Varying a nanobody against Yersinia SprT

A tryptophan on a helix, with a histidine one turn away and charged side chains around it, was the landmark of this site on SprT from Yersinia enterocolitica serotype O:8 / biotype 1B. Every structure and binding effect described here was computed, not measured.

Target sequence: MSSLRIPIALQQAVMRCLRHKLQLANQHLGTDYPEPKINYHQRGTSAGSAYLQSFEIRLNPVLLLENQQPFIDEVVPHELAHLLVYRQFGRVPPHGKEWRWMMEHVLQVPASRTHQFAVTSVRSKTFNYQCKCQQHALTIRRHNKVQRGESEYRCRECGEKLQFVAKKTC

Starting nanobody (VHH): EVQLVESGGGLVQPGGSLTLSCAASGFWISDYPMAWYRQAPGKKRELVAFIDTGGDAGYMDSVKGRFTISRDNAKNSVYLQMNSLRAEDTAVYYCAAERPLNAEPSWGQGTLVTVSS

This is the structural model for those sequences.
Amino acid sequence: MSSLRIPIALQQAVMRCLRHKLQLANQHLGTDYPEPKINYHQRGTSAGSAYLQSFEIRLNPVLLLENQQPFIDEVVPHELAHLLVYRQFGRVPPHGKEWRWMMEHVLQVPASRTHQFAVTSVRSKTFNYQCKCQQHALTIRRHNKVQRGESEYRCRECGEKLQFVAKKTC
Amino acid sequence: EVQLVESGGGLVQPGGSLTLSCAASGFWISDYPMAWYRQAPGKKRELVAFIDTGGDAGYMDSVKGRFTISRDNAKNSVYLQMNSLRAEDTAVYYCAAERPLNAEPSWGQGTLVTVSS
């Protein structure tokens, strides 16, 4: 058993995120997937693992403690997406088009293969915006300017105005 | 106004084939991932297949190898070729545009596919 103690409030935040994203997925897909089992036994530098056959998520307790809510917001949907992709699409490349579709359109989270949790303990909160081609993360300064009507931002790839996506927070 | 109109449904024998069509108006499908969903009587709606803006497709496991989704951006239309149909494929089939600004897709009214002897 790990000697690391994860505060109850943080464990509850993990479960809230998981349940919220699972509810979004079941609603979007028309399914009744059960709540995955979660444990905090992931070791090393990996943020987490998805165990497809047993429908389980394993989270890294060190990275969770160091990075708190940003870790939860990024890693829990990432691992949930792997479980859902397996249930929906069978065996497919783990970070291929099915996983990206699940992340972006079902779970409403930017699809990234690489977690940046090692540096998240000091990073600023970001807010999700969308254009027709991708999601964007804006800093709080840029977000506040948009919300006050002082600025608008456009996607560098497609040129479309970025629109705030009301994040269903975990 | 955004509209998606499905057609091509009908009664077919097991092992048969159908092609479903979805004509879009009021927006350009080239800008959005498109999908087919289905809802059998007494069951929840389920994803069947999706196709991204680049033309790459994904399929639910039970239809893989039997169904093919395609898009024709010039005709502003999406298609679902259904082969080797089975009784469990009986459902109302819905075309959807995966909208970037909210959780719910834009939906059509559906077309009924019945697979029966």

Residues were numbered sequentially along each chain, not by an antibody scheme. Initially, binder Leu47 and Phe50 rested against target Phe89 and Trp101, while binder Tyr37, Lys44 and Arg45 met the target stretch from His28 to Asp32. Each step made replacements in the template, meaning the best design up to that point.

Step 1 combined L101T, A103S and E104S in CDR3. Binder Leu101 had a backbone hydrogen bond to target Gln130, Ala103 grazed target Gln108, and binder Glu104 had no stable partner. The variant probably came out behind in the prediction and was set aside. None of the new residues held a steady contact, which may have left the loop less anchored.

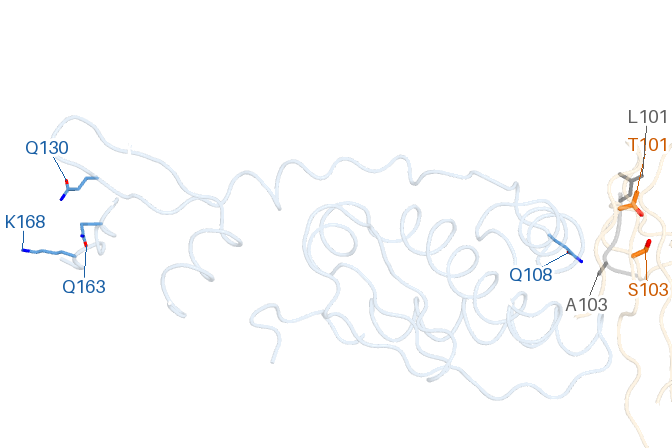
L101T and A103S are shown with target Gln108, Gln130, Gln163 and Lys168, with old side chains gray, new ones orange and target residues blue. In every panel, a dashed line is a polar contact in that particular model; the description keeps to bonds found in a majority of the models.

Step 2 paired G58Y in CDR2 with A103E in CDR3. Gly58 had lightly touched target Phe89, Lys97 and Glu98, and Ala103 had brushed target Gln108. The modelled interface deteriorated sharply, and the template was retained. No reliable pose emerged. A tyrosine may not have fitted where glycine sat, but the two replacements could not be judged separately.

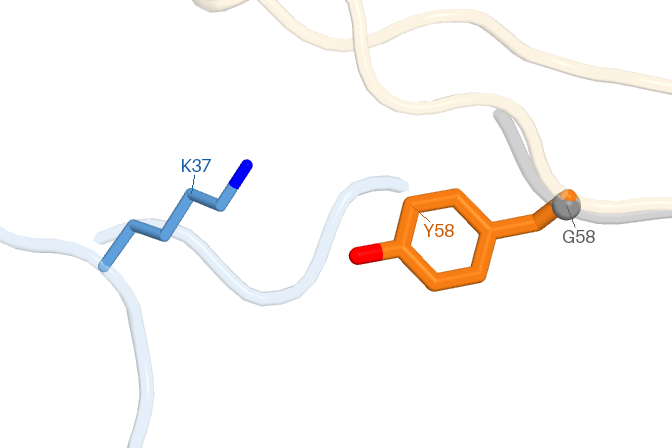
G58Y is shown with target Lys37, with the old binder laid onto the new pose.

Step 3 made P33S in CDR1, where proline had rested on target His105. The variant came out ahead in the prediction and became the template. Ser33 only skimmed target Trp101 and His105, but binder Glu98 now hydrogen-bonded to that tryptophan and binder Pro100 settled against the histidine. Removing the rigid proline ring perhaps let neighbouring CDR3 sit better on the helix.

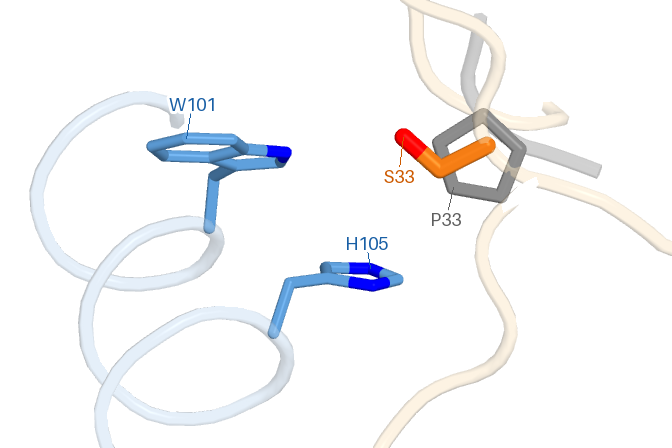
P33S is shown with target Trp101 and His105.

Step 4 tested L101H in CDR3. In this template, Leu101 shared a backbone hydrogen bond with target Glu104 and lay against target Glu104, Gln108, Val109 and Pro110. The modelled interface deteriorated slightly, so leucine stayed. Histidine kept the backbone bond but packed only on Val109 and Pro110, suggesting that a branched aliphatic side chain fitted this patch better than a flat, polar ring.

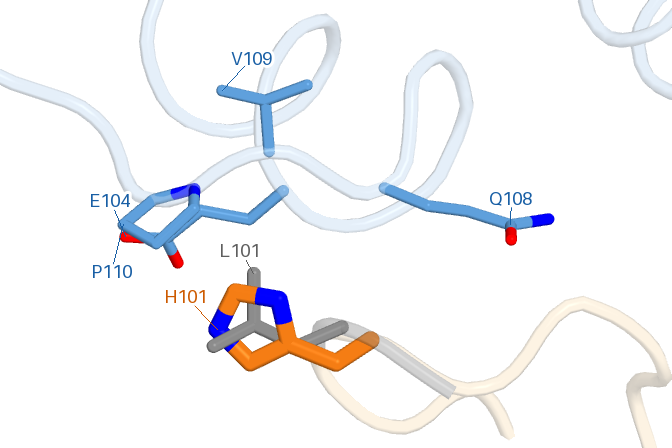
L101H is shown with target Glu104, Gln108, Val109 and Pro110.

Step 5 introduced A57W in CDR2, where alanine had just reached target Lys97 and Glu98. The prediction was about level, and the template stood. Tryptophan lay against Lys97, and binder Asp56 gained a salt bridge to target Arg100. Framework backbone bonds to target Gly30 and Gln88 disappeared, however, so gains and losses may have cancelled.

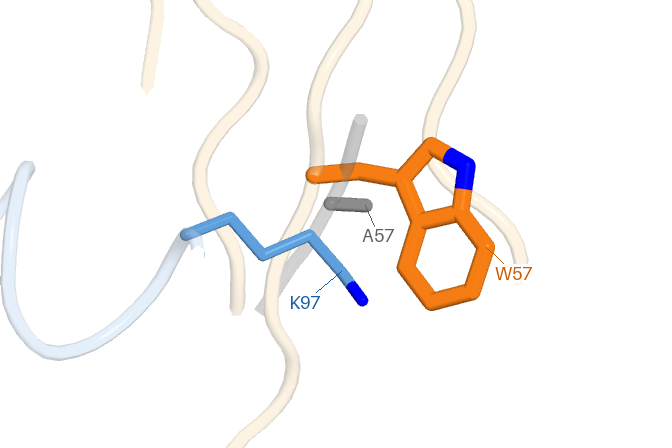
A57W is shown with target Lys97.

Step 6 made R99S in CDR3, replacing an arginine that had only marginal contact with target His105. The variant fell far behind in the prediction and was dropped. It could not be placed on the target with confidence. So faint a contact did not explain the loss, though arginine may have supported the shape of the loop.

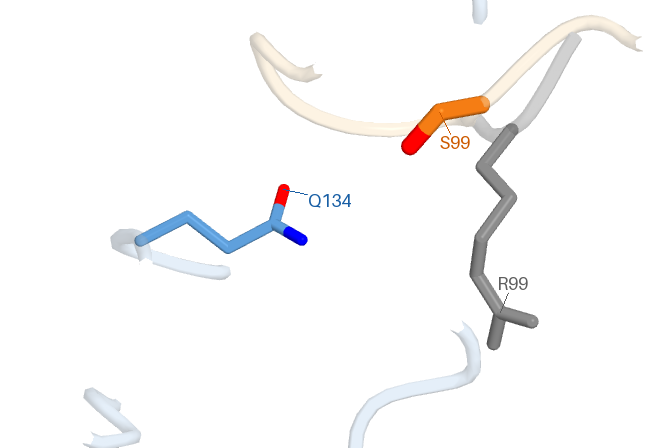
R99S is shown with target Gln134, with the old binder superimposed on the new pose.

Step 7 tested E98T in CDR3, where the glutamate had hydrogen-bonded to target Trp101. The modelled interface improved greatly, and Thr98 entered the template. Threonine packed against target His105 and hydrogen-bonded to it, while binder Ser33 took over the bond to Trp101 and the backbone of binder Ala57 bonded to target Lys97. A neutral polar group probably suited this spot better than a carboxylate, which is costly to withdraw from water.

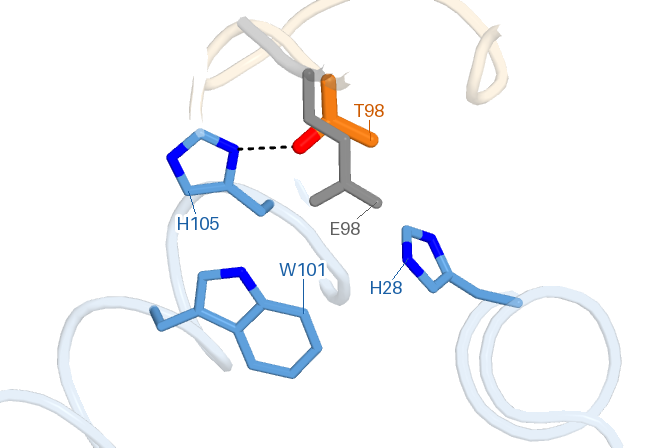
E98T is shown with target His28, Trp101 and His105.

Step 8 combined R99H, L101H and N102Y in CDR3. Arg99 had grazed target Glu104 and His105, and Asn102 target Gln108. Leu101 had bonded to the backbone of target Glu104 and covered target Gln108 through Pro110. This set came out behind in the prediction and was not kept. Tyr102 made a backbone bond to Gln108, but His101 had no lasting contact, so losing the leucine's anchorage was a plausible contributor.

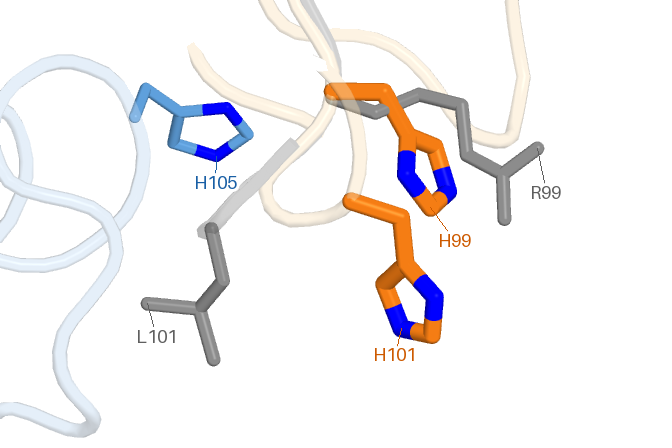
L101H and R99H are shown with target His105, with the old binder laid onto the new pose.

Step 9 paired T98S with P105I in CDR3. Thr98 had bonded to and packed against target His105, and Pro105 had leaned on target His28. The modelled interface improved, and both replacements were carried forward. Ser98 kept the hydrogen bond without the packing, and Ile105 still met His28. The contacts offered no clear explanation, and neither replacement could be credited alone.

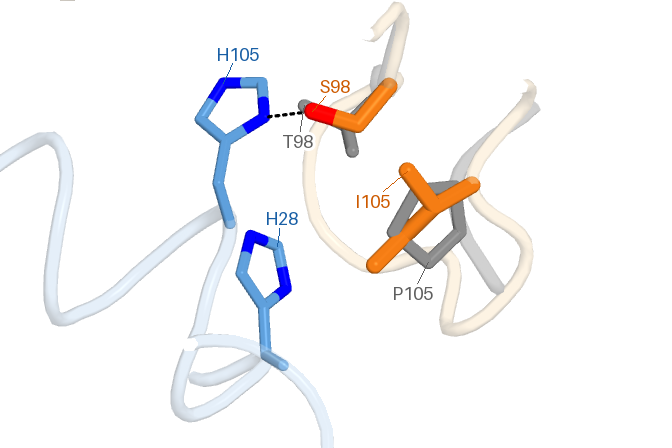
T98S and P105I are shown with target His28 and His105.

Step 10 made S98Q, exchanging the CDR3 serine that hydrogen-bonded to target His105. Glutamine edged ahead in the prediction and joined the template. It bonded to the backbone of His105 and also packed against that residue, while binder Leu101 gained contact with target Glu104. The longer side chain probably added surface without bringing back the charge of glutamate.

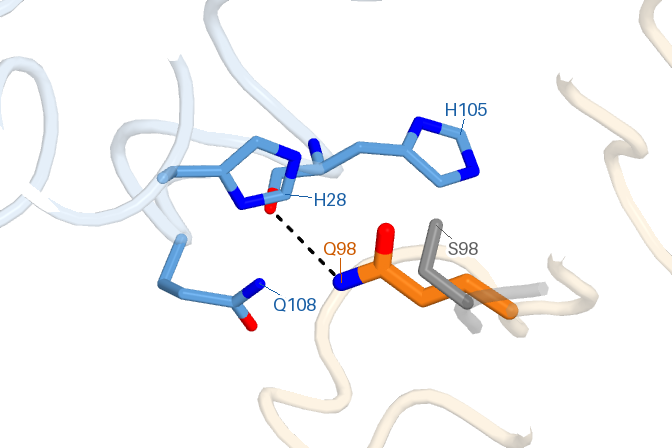
S98Q is shown with target His28, His105 and Gln108.

Step 11 combined Q98S, N102S and A103P in CDR3. Gln98 had held target His105, and both Asn102 and Ala103 had made backbone hydrogen bonds to target Gln108. A slight deterioration of the modelled interface left the template unchanged. Ser98 bonded to His105 without packing, Ser102 made only glancing contacts, and Pro103 rested on Gln108. The outcome was consistent with reversing the previous step, though the lost bonds to Gln108 may also have mattered.

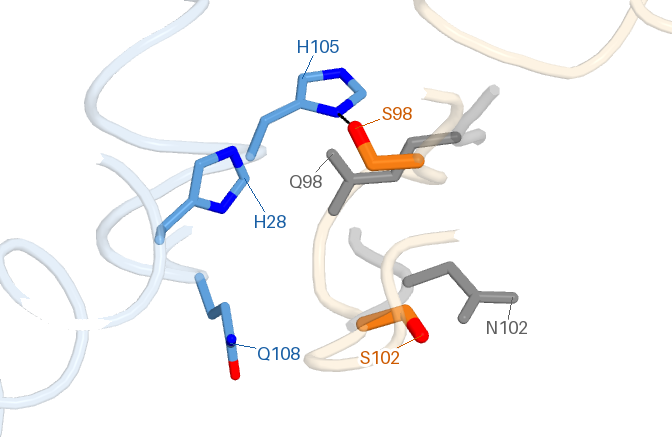
Q98S and N102S are shown with target His28, His105 and Gln108.

Step 12 paired D56Q in CDR2 with Q98Y in CDR3. Asp56 had lain against target Lys97, and Gln98 had bonded to the backbone of target His105. The pair came out behind in the prediction and was discarded. Gln56 kept the lysine contact. Tyr98 packed on target Trp101 and His105 and bonded to the tryptophan, while binder Ser33 switched its bond to the histidine. The bulky ring may have disturbed a better arrangement, although its effect was not isolated.

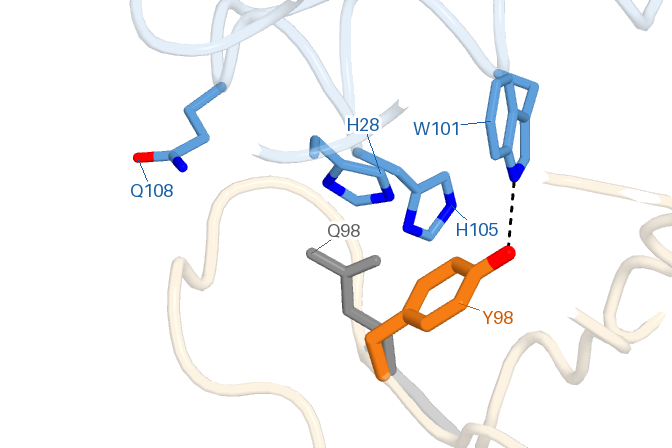
Q98Y is shown with target His28, Trp101, His105 and Gln108.

Step 13 tested P100R in CDR3, where proline had sat against target Glu104. The modelled interface neither improved nor deteriorated appreciably, and the template kept proline. Arginine formed a salt bridge with that glutamate and also packed on target His105. Exposed salt bridges often yield little once the costs of shedding water and ordering a long side chain are paid, which may have applied here.

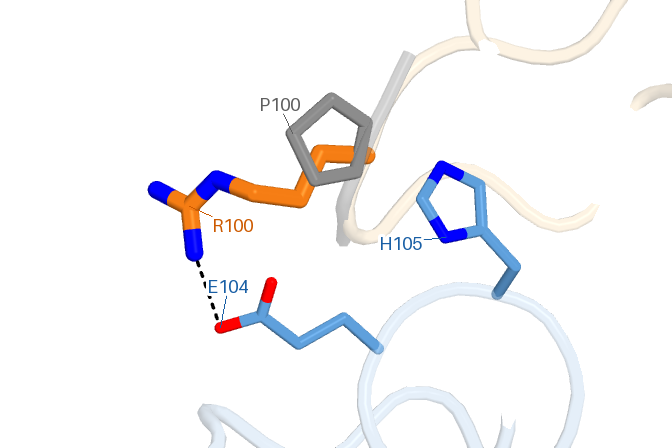
P100R is shown with target Glu104 and His105.

Step 14 brought together Q98T, R99L and P100A in CDR3. Gln98 had engaged target His105, Arg99 had brushed it, and Pro100 had rested on target Glu104. The variant roughly tied with the template in the prediction and was not adopted. Thr98 bonded to His105, Leu99 grazed it and Ala100 packed against it. Since leucine was tolerated here, binder position 99 may have needed bulk more than charge, though the accompanying replacements left this uncertain.

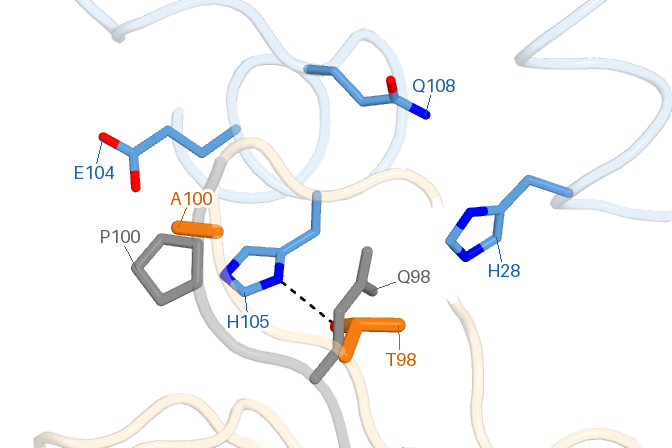
Q98T and P100A are shown with target His28, Glu104, His105 and Gln108.

Step 15 combined D56W in CDR2 with A103Y and I105N in CDR3. Asp56 had touched target Lys97, Ala103 had made a backbone bond to target Gln108, and Ile105 had skimmed target His28. The variant came out far behind in the prediction, so the template remained. Trp56 still met Lys97 and Asn105 still grazed His28, but Tyr103 lost the backbone bond. Binder Gln98 left target His105 for His28 and Trp101, and binder Ser33 lost its bond to Trp101. That rearrangement probably contributed, but it could not be traced to one replacement.

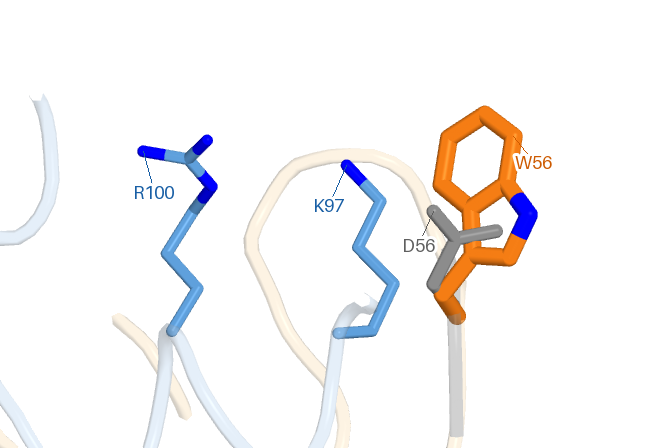
D56W is shown with target Lys97 and Arg100.

Step 16 combined W28S in CDR1 with P100R and A103P in CDR3. Binder Trp28 had no steady partner, Pro100 had lain on target Glu104, and Ala103 had made a backbone bond to target Gln108. The modelled interface improved, and all three entered the template. Binder Arg100 formed a salt bridge with Glu104 and met target His105, Pro103 packed on Gln108, and binder Arg45 bonded to the backbone of target Gln27 and His28. P100R alone had been neutral despite similar contacts, so the gain presumably involved the other replacements or the combination.

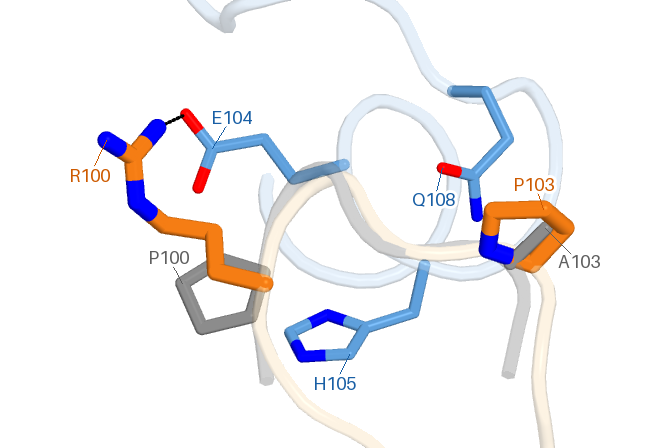
P100R and A103P are shown with target Glu104, His105 and Gln108.

Step 17 made F50N in CDR2, where phenylalanine had nestled against target Phe89, Glu98 and Trp101. The modelled interface deteriorated severely, and phenylalanine was retained. Asparagine reached only Trp101, and binder Ser33 and Arg45 lost their hydrogen bonds to the target. A small amide probably could not replace a broad nonpolar ring beside the target's aromatic side chains.

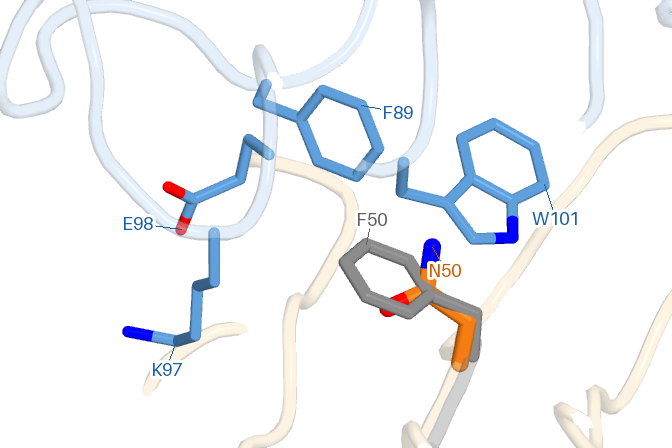
F50N is shown with target Phe89, Lys97, Glu98 and Trp101.

The best design of the series was that of step 16, which came out far ahead of the start in the prediction and had a confidently modelled interface. It differed from the start by W28S, P33S, E98Q, P100R, A103P and P105I.

Final nanobody: EVQLVESGGGLVQPGGSLTLSCAASGFSISDYSMAWYRQAPGKKRELVAFIDTGGDAGYMDSVKGRFTISRDNAKNSVYLQMNSLRAEDTAVYYCAAQRRLNPEISWGQGTLVTVSS

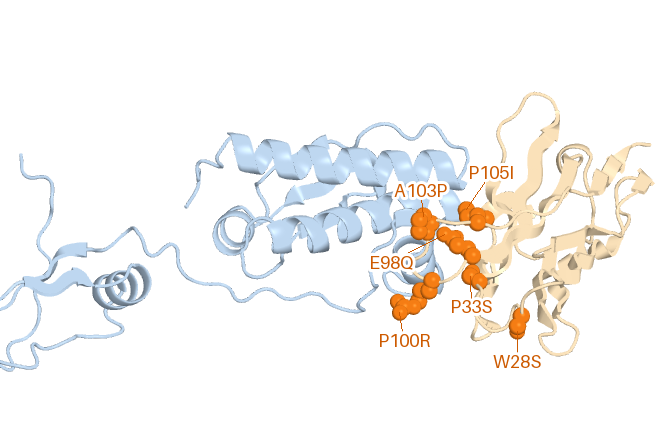
The whole final complex is shown with the target pale blue, the binder pale orange and the side chains that differ from the start as orange spheres.

Overall, the predictions favored a binder that covered target Phe89 and Trp101 with nonpolar side chains, as Leu47 and especially the aromatic Phe50 did. Beside these, they favored serine at binder position 33, bonding to target Trp101, and a neutral polar residue at position 98, bonding to target His105. Glutamine, threonine and serine all served at 98, with glutamine slightly ahead of serine. Binder Leu101 suited the patch around target Val109 and Pro110, while binder Tyr37, Lys44, Arg45 and Ile105 held the edge from target Gln27 to Asp32.

The predictions disfavored asparagine at binder position 50, glutamate at 98, serine at 99, proline at 33 and, mildly, histidine at 101. Variants with new large aromatic residues at 56, 58, 98, 102 or 103 also fell behind, though always in combination with other replacements. An added contact or salt bridge at the rim was not by itself enough to improve predicted binding.